# Mutating an antibody Fv against ribosomal protein uS17

The surface this antibody covers on small ribosomal subunit protein uS17 combines a loop near the amino terminus with neighbouring strands. It mixes lysines and arginines with exposed hydrophobic side chains.

Target sequence: MNKNEKMVRSLMGTVVSNKMNDTVVVRVERRVKHPKYGKFIKRSTKIHAHDKGNEGQIGDIVTIRECRPISKTKSWTLVKINERAEKVE

Starting design: VH: EVQLVQSGAEVKKPGSSVKVSCKASGGTFSSSAISWVRQAPGQGLEWMGVITVKLGITNYAQKFQGRVTITADESTSTAYMELSSLRSEDTAVYYCARLNRSGFTLDYWGQGTLVTVSS VL: NFMLTQPHSVSESPGKTVTISCTRSSGDIGLIYIQWYQQRPGSAPTTVIYEDNKRPSGVPDRFSGSIDSSSNSASLTISGLKTEDEADYYCQSLDDDGRYDVFGGGTKLTVL

The two are predicted to dock like this:
């Protein structure tokens, strides 16, 4: 019997790499106001997340959550795929 | 002990902006997330958004998207909430609150900052 | 997404027990953690229950939280009611994506 896992604080971003086993790299973007120039600029952070079975594909919009470290670089895990990337032919 | 101390009350005209500060002391600011919640007179709590301090990542309630900017300065342990294009219905007490380490409990709250928007 | 619905007000006499409900409009209440905050007039909210049924240090054990799957609701129960318990009470959770906070509308508790 599957236990329902309760929701915890999560982040949303875009998969930018899935070439490692059971791992996606997720880019999480933010807009910040440049303190000197006043314009909003984009910043991003790349986060390695556990993705058992490599279900995330490059361009997917995904939700990740923090977890106990799985490895030195991996303390996040994939929760769900919010939107699949459109295929570019 | 963790404390959140906010900037003082402000009176603003419609169409202007307000920036409220929230200075944390005690505990670990950089590893925390700071939420902003407002309360109009006689009304309930309304969530505005959150910043994950270490990552600088924000999430905003849809109602405030485009008008709210939440930032943090780790060197001063201070979070900021800026609300632009103010209207009379933005009159409220604005609270900052720290999320606990599991990320779903607002375990420490600032004292609140009254922002009055009037002509 | 979903809403959390609370009664607008409840009242009860000192020494008695009151229960404040928090009903989830859609989806399963068992998939979220419910927090309860107390707000006395003129003061910031404080946590009285977190993770459905846990009490922070300093919160008396006459405050308890519970989840009822059949009614899809959470409850805050205050026994041995004291005049100092007169306050507004809010339930709260994360949304389905874990990105947004959802607050109930609040319940005014009057101790007569």
């Amino acid at each position: 019997m599957n236990k329902n896992e309760k929701m915890v604080r999560s982040l949303m971003g875009t998969v930018v790499s899935n070439k490692m086993n059971d791992t996606v790299v997720v880019r999480v973007e933010r807009r910040v106001k440049h303190p000197k120039y006043g314009k909003f600029i984009k910043r991003s952070t790349k986060i390695h997340a556990h993705d058992k079975g490599n279900e995330g594909q490059i361009g997917d919009i995904v939700t990740i959550r923090e977890c106990r470290p799985i490895s030195k670089t991996k303390s996040w895990t994939l929760v769900k795929i919010n939107e699949r990337a459109e295929k570019v032919e | 002990e963790v404390q959140l101390v906010q900037s003082g009350a402000e009176v603003k005209k419609p169409g202007s902006s307000v920036k409220v500060s929230c200075k944390a002391s005690g505990g670990t600011f950089s590893s925390s997330a700071i939420s902003w919640v407002r309360q109009a007179p006689g009304q309930g709590l309304e969530w505005m958004g959150v910043i994950t301090v270490k990552l600088g990542i924000t999430n905003y309630a849809q109602k405030f998207q485009g008008r709210v900017t939440i930032t943090a300065d780790e060197s001063t342990s201070t979070a900021y909430m800026e609300l632009s294009s103010l209207r009379s219905e933005d009159t409220a007490v604005y609270y900052c609150a720290r999320l606990n380490r599991s990320g779903f409990t607002l375990d420490y709250w600032g004292q609140g900052t009254l922002v009055t928007v009037s002509s | 997404n979903f809403m959390l619905t609370q009664p607008h007000s409840v009242s009860e006499s000192p020494g008695k027990t009151v229960t404040i409900s928090c009903t989830r409009s859609s989806g399963d209440i068992g998939l979220i953690y419910i927090q309860w905050y107390q707000q006395r007039p003129g003061s910031a909210p404080t946590t009285v229950i977190y993770e459905d049924n846990k009490r922070p240090s300093g919160v008396p054990d006459r405050f308890s939280g519970s989840i009822d799957s059949s009614s899809n609701s959470a409850s805050l129960t205050i026994s041995g009611l004291k005049t100092e318990d007169e306050a507004d009470y809010y339930c709260q959770s994360l949304d389905d994506d874990g990105r947004y906070d959802v607050f109930g509308g609040g319940t005014k508790l009057t101790v007569l």

All structures and binding outcomes here are computed, not measured. Numbering runs sequentially along each chain. Each design mutates the working design, the best one so far.

## Heavy-chain serine 102 to aspartate, light-chain glycine 98 to glutamate

What happens to binding if we go with these mutations?

Prediction: Binding gets weaker.

Heavy-chain Ser102 grazes target Val8 and Arg9, while light-chain Gly98 shares a backbone hydrogen bond with target Ser10. Acids might seem suited to this basic loop, but larger side chains could crowd it. The variant has no reliable pose to check this against, and the starting design stays.

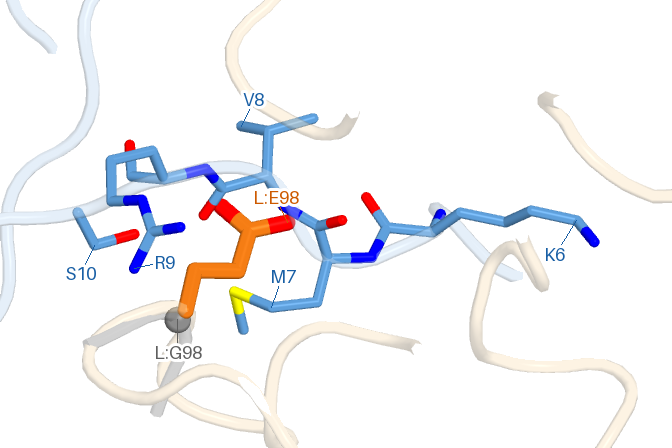
Light-chain glycine 98 to glutamate, overlaid on the earlier pose near target Arg9 and Ser10, with the old side chain gray, the new orange and the target blue. In every panel, a dashed line is a polar contact in that particular model; only those that persist from model to model count as bonds in the text.

## Light-chain tyrosine 33 to phenylalanine

Does this mutation strengthen, weaken or preserve binding?

Prediction: Weakens it, by this estimate.

Light-chain Tyr33 rests against target Lys6. Phenylalanine keeps the ring but lacks the hydroxyl, suggesting that the polar group matters. Packing alone does not explain the loss, and the new contacts are uncertain. Tyrosine stays.

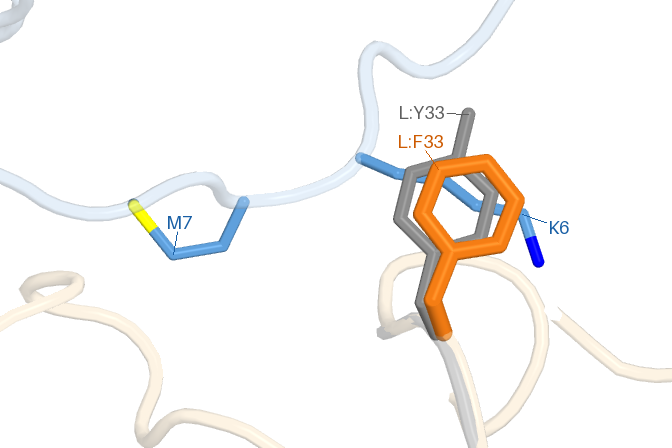
Light-chain tyrosine 33 to phenylalanine, overlaid near target Lys6 and Met7.

## Light-chain leucine 31 to serine

What does this mutation do to binding?

Prediction: It impairs binding.

Light-chain Leu31 hydrogen-bonds to target Met7, backbone to backbone. Serine could do the same, and without a dependable model of the complex the loss is unexplained. The working design is unchanged.

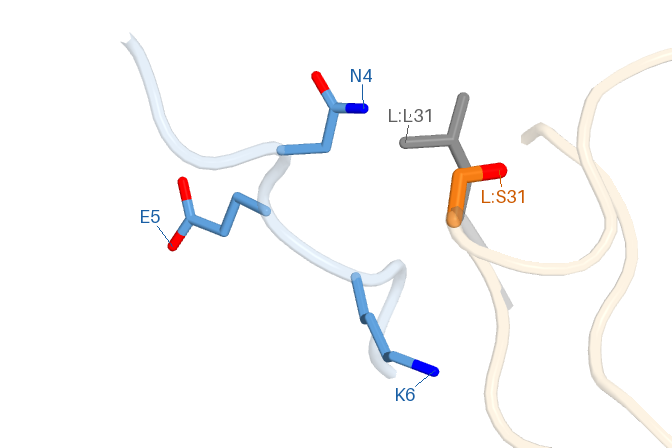
Light-chain leucine 31 to serine, overlaid near target Asn4, Glu5 and Lys6.

## Light-chain aspartate 95 to leucine and arginine 99 to tyrosine

Does this variant retain, exceed or fall short of the working design's binding?

Prediction: It falls short.

Light-chain Asp95 brushes target Met7, and light-chain Arg99 lies against target Met12. More hydrophobic residues are plausible partners for methionine, but this pair may disturb the binder's loop. Their placement is uncertain, and neither is kept.

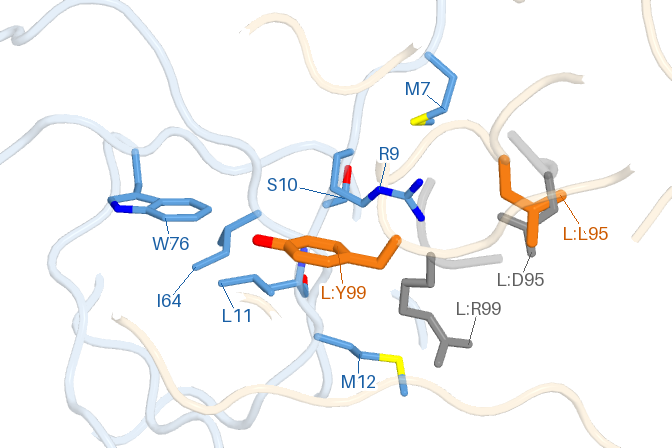
Light-chain aspartate 95 to leucine and arginine 99 to tyrosine, overlaid near target Met7 and Met12.

## Heavy-chain phenylalanine 104 to methionine, light-chain leucine 31 to tyrosine and aspartate 52 to glutamine

For binding, is this variant an improvement or a regression?

Prediction: A regression.

Heavy-chain Phe104 packs against target Val8, light-chain Leu31 bonds to the backbone of target Met7, and light-chain Asp52 forms a salt bridge with target Lys6. Neutral glutamine cannot keep that bridge, a plausible cost, although simultaneous mutations and an unresolved pose leave the cause open. All are dropped.

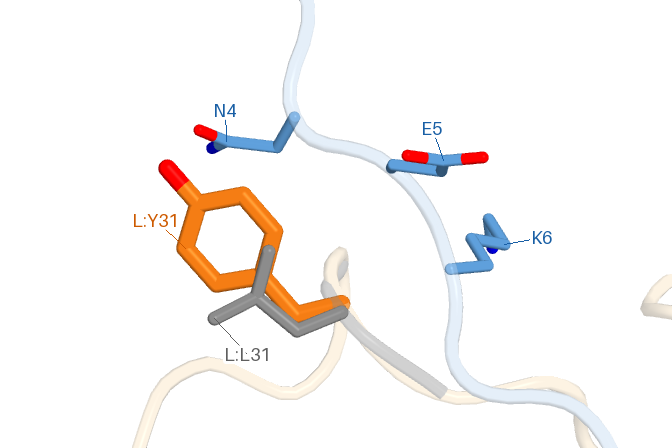
Light-chain leucine 31 to tyrosine, overlaid near target Asn4, Glu5 and Lys6.

## Light-chain leucine 94 to tryptophan and glycine 98 to lysine

What happens to binding with this pair?

Prediction: It weakens.

Light-chain Leu94 nestles against target Val8 and Arg9, near the backbone bond between light-chain Gly98 and target Serine 10. Both replacements add bulk, and lysine brings positive charge toward a basic loop. Crowding or repulsion is possible, though no trustworthy pose shows either. The pair is set aside.

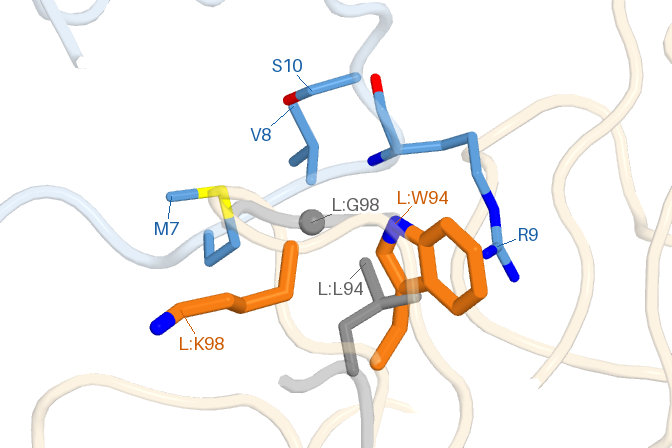
Light-chain leucine 94 to tryptophan and glycine 98 to lysine, overlaid near target Val8, Arg9 and Ser10.

## Heavy-chain leucine 55 to histidine, light-chain tyrosine 33 to glutamate

Is binding likely to be strengthened, weakened or preserved?

Prediction: Weakened.

Heavy-chain Leu55 leans on target Trp76 and has a backbone hydrogen bond with target Arg30, while light-chain Tyr33 meets target Lys6. The more polar replacements may sacrifice packing at either site, but their contacts cannot be assigned. Neither carries forward.

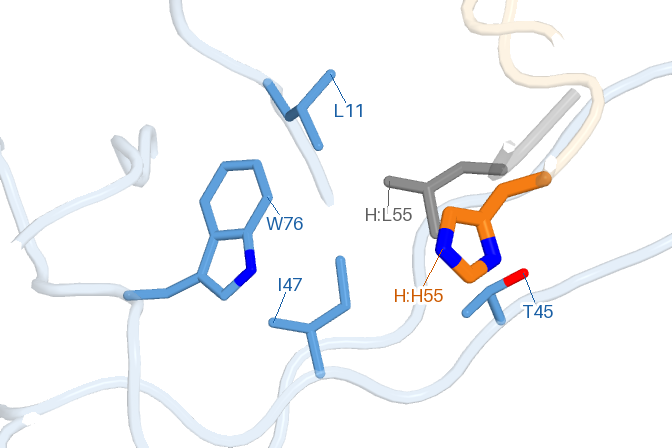
Heavy-chain leucine 55 to histidine, overlaid near target Leu11, Ile47 and Trp76.

## Heavy-chain alanine 33 to isoleucine, light-chain leucine 31 to serine

What do these mutations do to binding?

Prediction: They enhance it.

Heavy-chain Ala33 has no steady target contact, whereas the larger isoleucine just reaches target Arg9. Light-chain Ser31 keeps the backbone bond to target Met7, and heavy-chain Ile57 gains packing against target Arg30.

Since the serine alone ranks worse, the isoleucine appears to make the difference in this pairing, perhaps by supporting nearby binder loops. This becomes the working design.

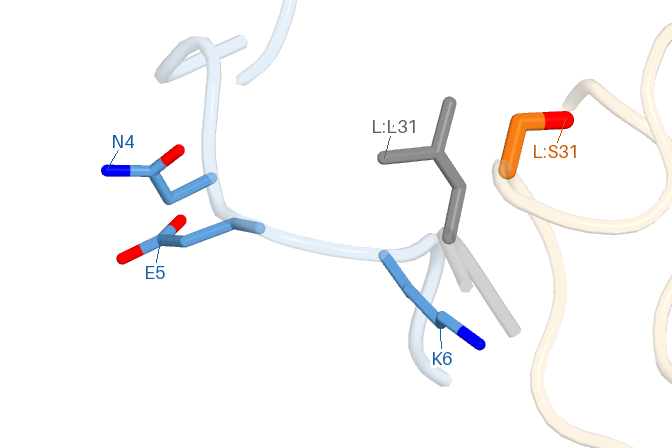
Light-chain leucine 31 to serine, near target Asn4, Glu5 and Lys6.

## Light-chain arginine 99 to aspartate

Does this variant match, exceed or fall short of the working design's binding?

Prediction: It falls far short.

In the working design, light-chain Arg99 has a backbone hydrogen bond with target Arg9 and lies along target Met12. Aspartate reverses the charge and is probably too short to cover the methionine, although its placement is unclear. Arginine stays.

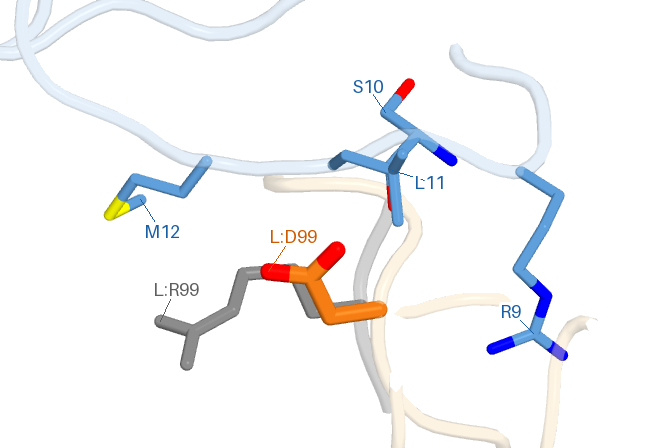
Light-chain arginine 99 to aspartate, overlaid near target Arg9 and Met12.

## Heavy-chain leucine 55 to isoleucine

In terms of binding, is this an improvement or a regression?

Prediction: Neither; it performs about on par.

Both isomers pack against target Trp76, though the backbone hydrogen bond with target Arg30 disappears with isoleucine. Hydrophobic contact may therefore matter more here than that bond. The working design keeps leucine.

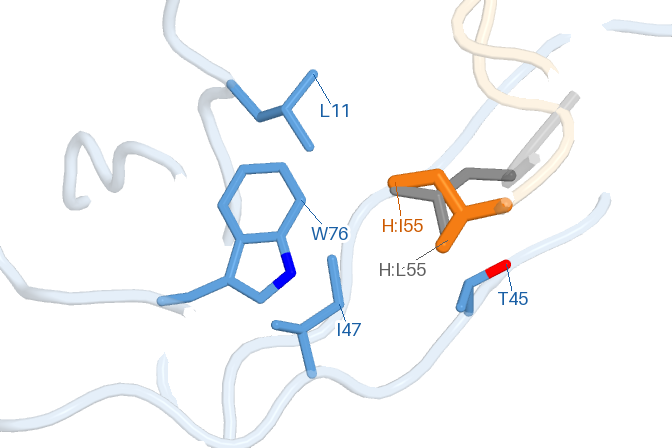
Heavy-chain leucine 55 to isoleucine, near target Leu11, Ile47 and Trp76.

## Light-chain aspartate 52 to lysine, aspartate 97 to phenylalanine and arginine 99 to lysine

What happens to binding if we make all three mutations?

Prediction: It gets much weaker.

Light-chain Asp52 and Asp97 form salt bridges with target Lys6 and Lys80, respectively. Light-chain Asp97 also hydrogen-bonds to target Asn82 and, like light-chain Arg99, touches target Met12. Removing both acids and placing lysine opposite lysine probably spoils the charge pairing. With no reliable pose, and no mutation isolated, the blame cannot be divided. None is kept.

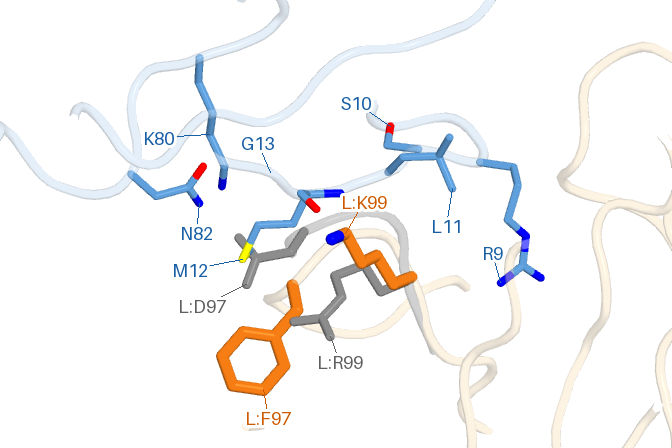
Light-chain aspartate 97 to phenylalanine and arginine 99 to lysine, overlaid near target Met12, Lys80 and Asn82.

## Heavy-chain glycine 103 to leucine, light-chain aspartate 96 to leucine and arginine 99 to glycine

Do these mutations strengthen, weaken or preserve binding?

Prediction: They weaken it greatly, by this estimate.

Backbone hydrogen bonds link heavy-chain Gly103 and light-chain Arg99 to target Arg9, and light-chain Asp96 to target Lys80. Removing one glycine and introducing another could reshape both binder loops, and the side chain covering target Met12 is gone. The new arrangement is uncertain, and the working design stands.

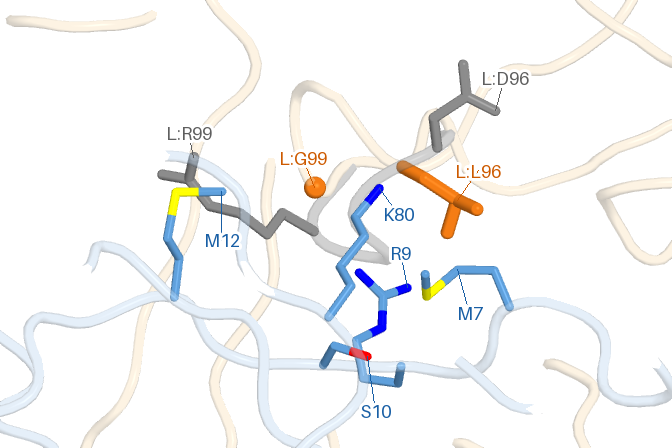
Light-chain aspartate 96 to leucine and arginine 99 to glycine, overlaid near target Arg9, Met12 and Lys80.

## Heavy-chain glycine 56 to asparagine, serine 102 to glycine and phenylalanine 104 to valine

What does this combination do to binding?

Prediction: It enhances binding.

Glancing contacts become hydrogen bonds: heavy-chain Asn56 makes a backbone bond with target Arg30, and heavy-chain Gly102 pairs its backbone with that of target Arg9. Heavy-chain Val104 still packs against target Val8, and its smaller size may let the loop settle closer. The credit belongs to the combination, which becomes the working design.

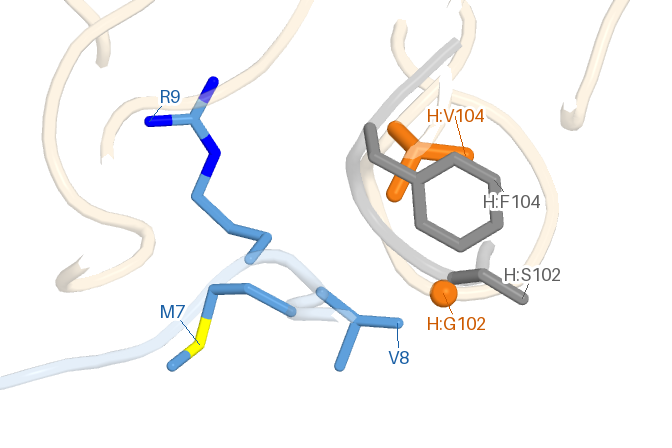
Heavy-chain serine 102 to glycine and phenylalanine 104 to valine, near target Val8 and Arg9.

## Heavy-chain glycine 102 to serine

Does this variant retain, exceed or fall short of the working design's binding?

Prediction: It exceeds it.

Serine keeps the backbone bond with target Arg9 and adds packing against target Val8. Elsewhere, heavy-chain Glu82 gains a salt bridge with target Lys33, while light-chain Tyr33 loses its packing against target Val8.

The previous gain therefore seems to come from heavy-chain Asn56, Val104 or both, with no need for the glycine. Serine carries forward.

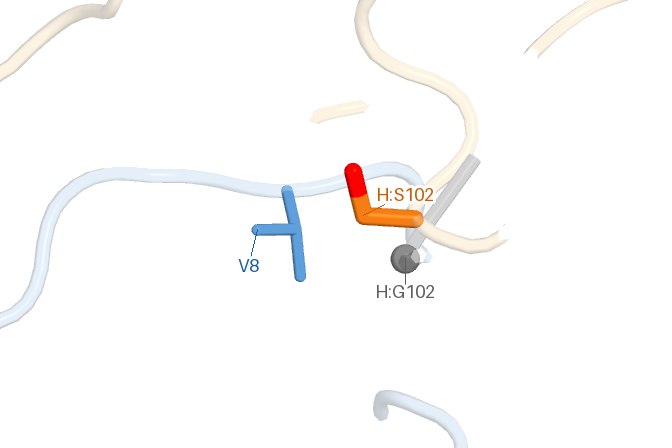
Heavy-chain glycine 102 to serine, beside target Val8.

## Light-chain tyrosine 33 to tryptophan

Is this an improvement or a regression in binding?

Prediction: Neither; it is roughly level.

Tryptophan rests against target Lys6 as tyrosine does. Both offer an aromatic ring with a hydrogen-bond donor, a combination that phenylalanine and glutamate lack. That may explain the pattern, though no such bond is seen. Tyrosine stays.

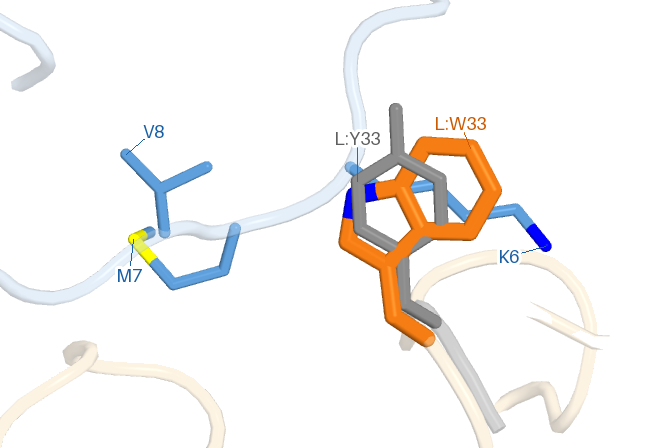
Light-chain tyrosine 33 to tryptophan, near target Lys6, Met7 and Val8.

## The resulting design and what the target favors

The best design overall carries heavy-chain alanine 33 to isoleucine, glycine 56 to asparagine and phenylalanine 104 to valine, plus light-chain leucine 31 to serine. Its predicted binding is far better than the starting design's, and its interface is modelled with moderate confidence.

Final design: VH: EVQLVQSGAEVKKPGSSVKVSCKASGGTFSSSIISWVRQAPGQGLEWMGVITVKLNITNYAQKFQGRVTITADESTSTAYMELSSLRSEDTAVYYCARLNRSGVTLDYWGQGTLVTVSS VL: NFMLTQPHSVSESPGKTVTISCTRSSGDIGSIYIQWYQQRPGSAPTTVIYEDNKRPSGVPDRFSGSIDSSSNSASLTISGLKTEDEADYYCQSLDDDGRYDVFGGGTKLTVL

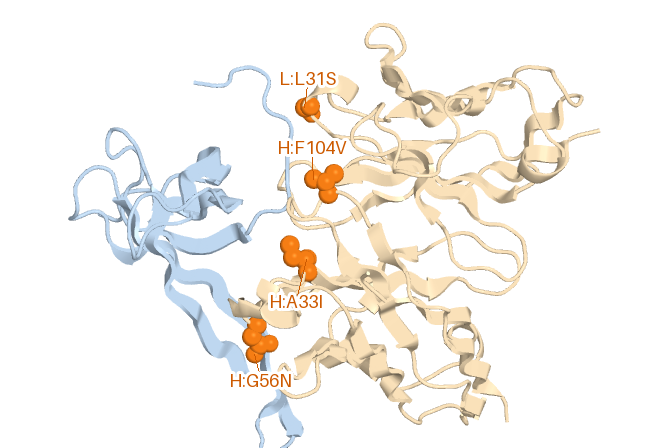
The whole final complex, with the target pale blue, the binder pale orange and side chains that differ from the start as orange spheres.

The predictions favor backbone hydrogen bonding along target Lys6 to Ser10, supplied largely by small residues: heavy-chain Ser102 and Gly103, and light-chain Ser31 and Gly98. Light-chain Ser31 is favored only alongside heavy-chain Ile33. Heavy-chain Asn56 engages target Arg30, and its benefit is not separated from that of heavy-chain Val104.

They also favor aliphatic side chains on the hydrophobic patches: heavy-chain Val104 and light-chain Leu94 at target Val8, heavy-chain Ile57 at target Leu11 and Val28, and heavy-chain Leu55 or Ile55 at target Trp76. Light-chain position 33 suits tyrosine or tryptophan. Acids belong where they meet a partner, as light-chain Asp52, Asp97 and Asp101 do with target Lys6, Lys80 and Arg9.

The predictions argue against adding acids simply because the target is basic, above all in place of light-chain Arg99, whose long side chain covers target Met12. On the less direct evidence of combined mutations, they also disfavor removing the paired aspartates or putting bulky side chains at light-chain Gly98 and heavy-chain Gly103.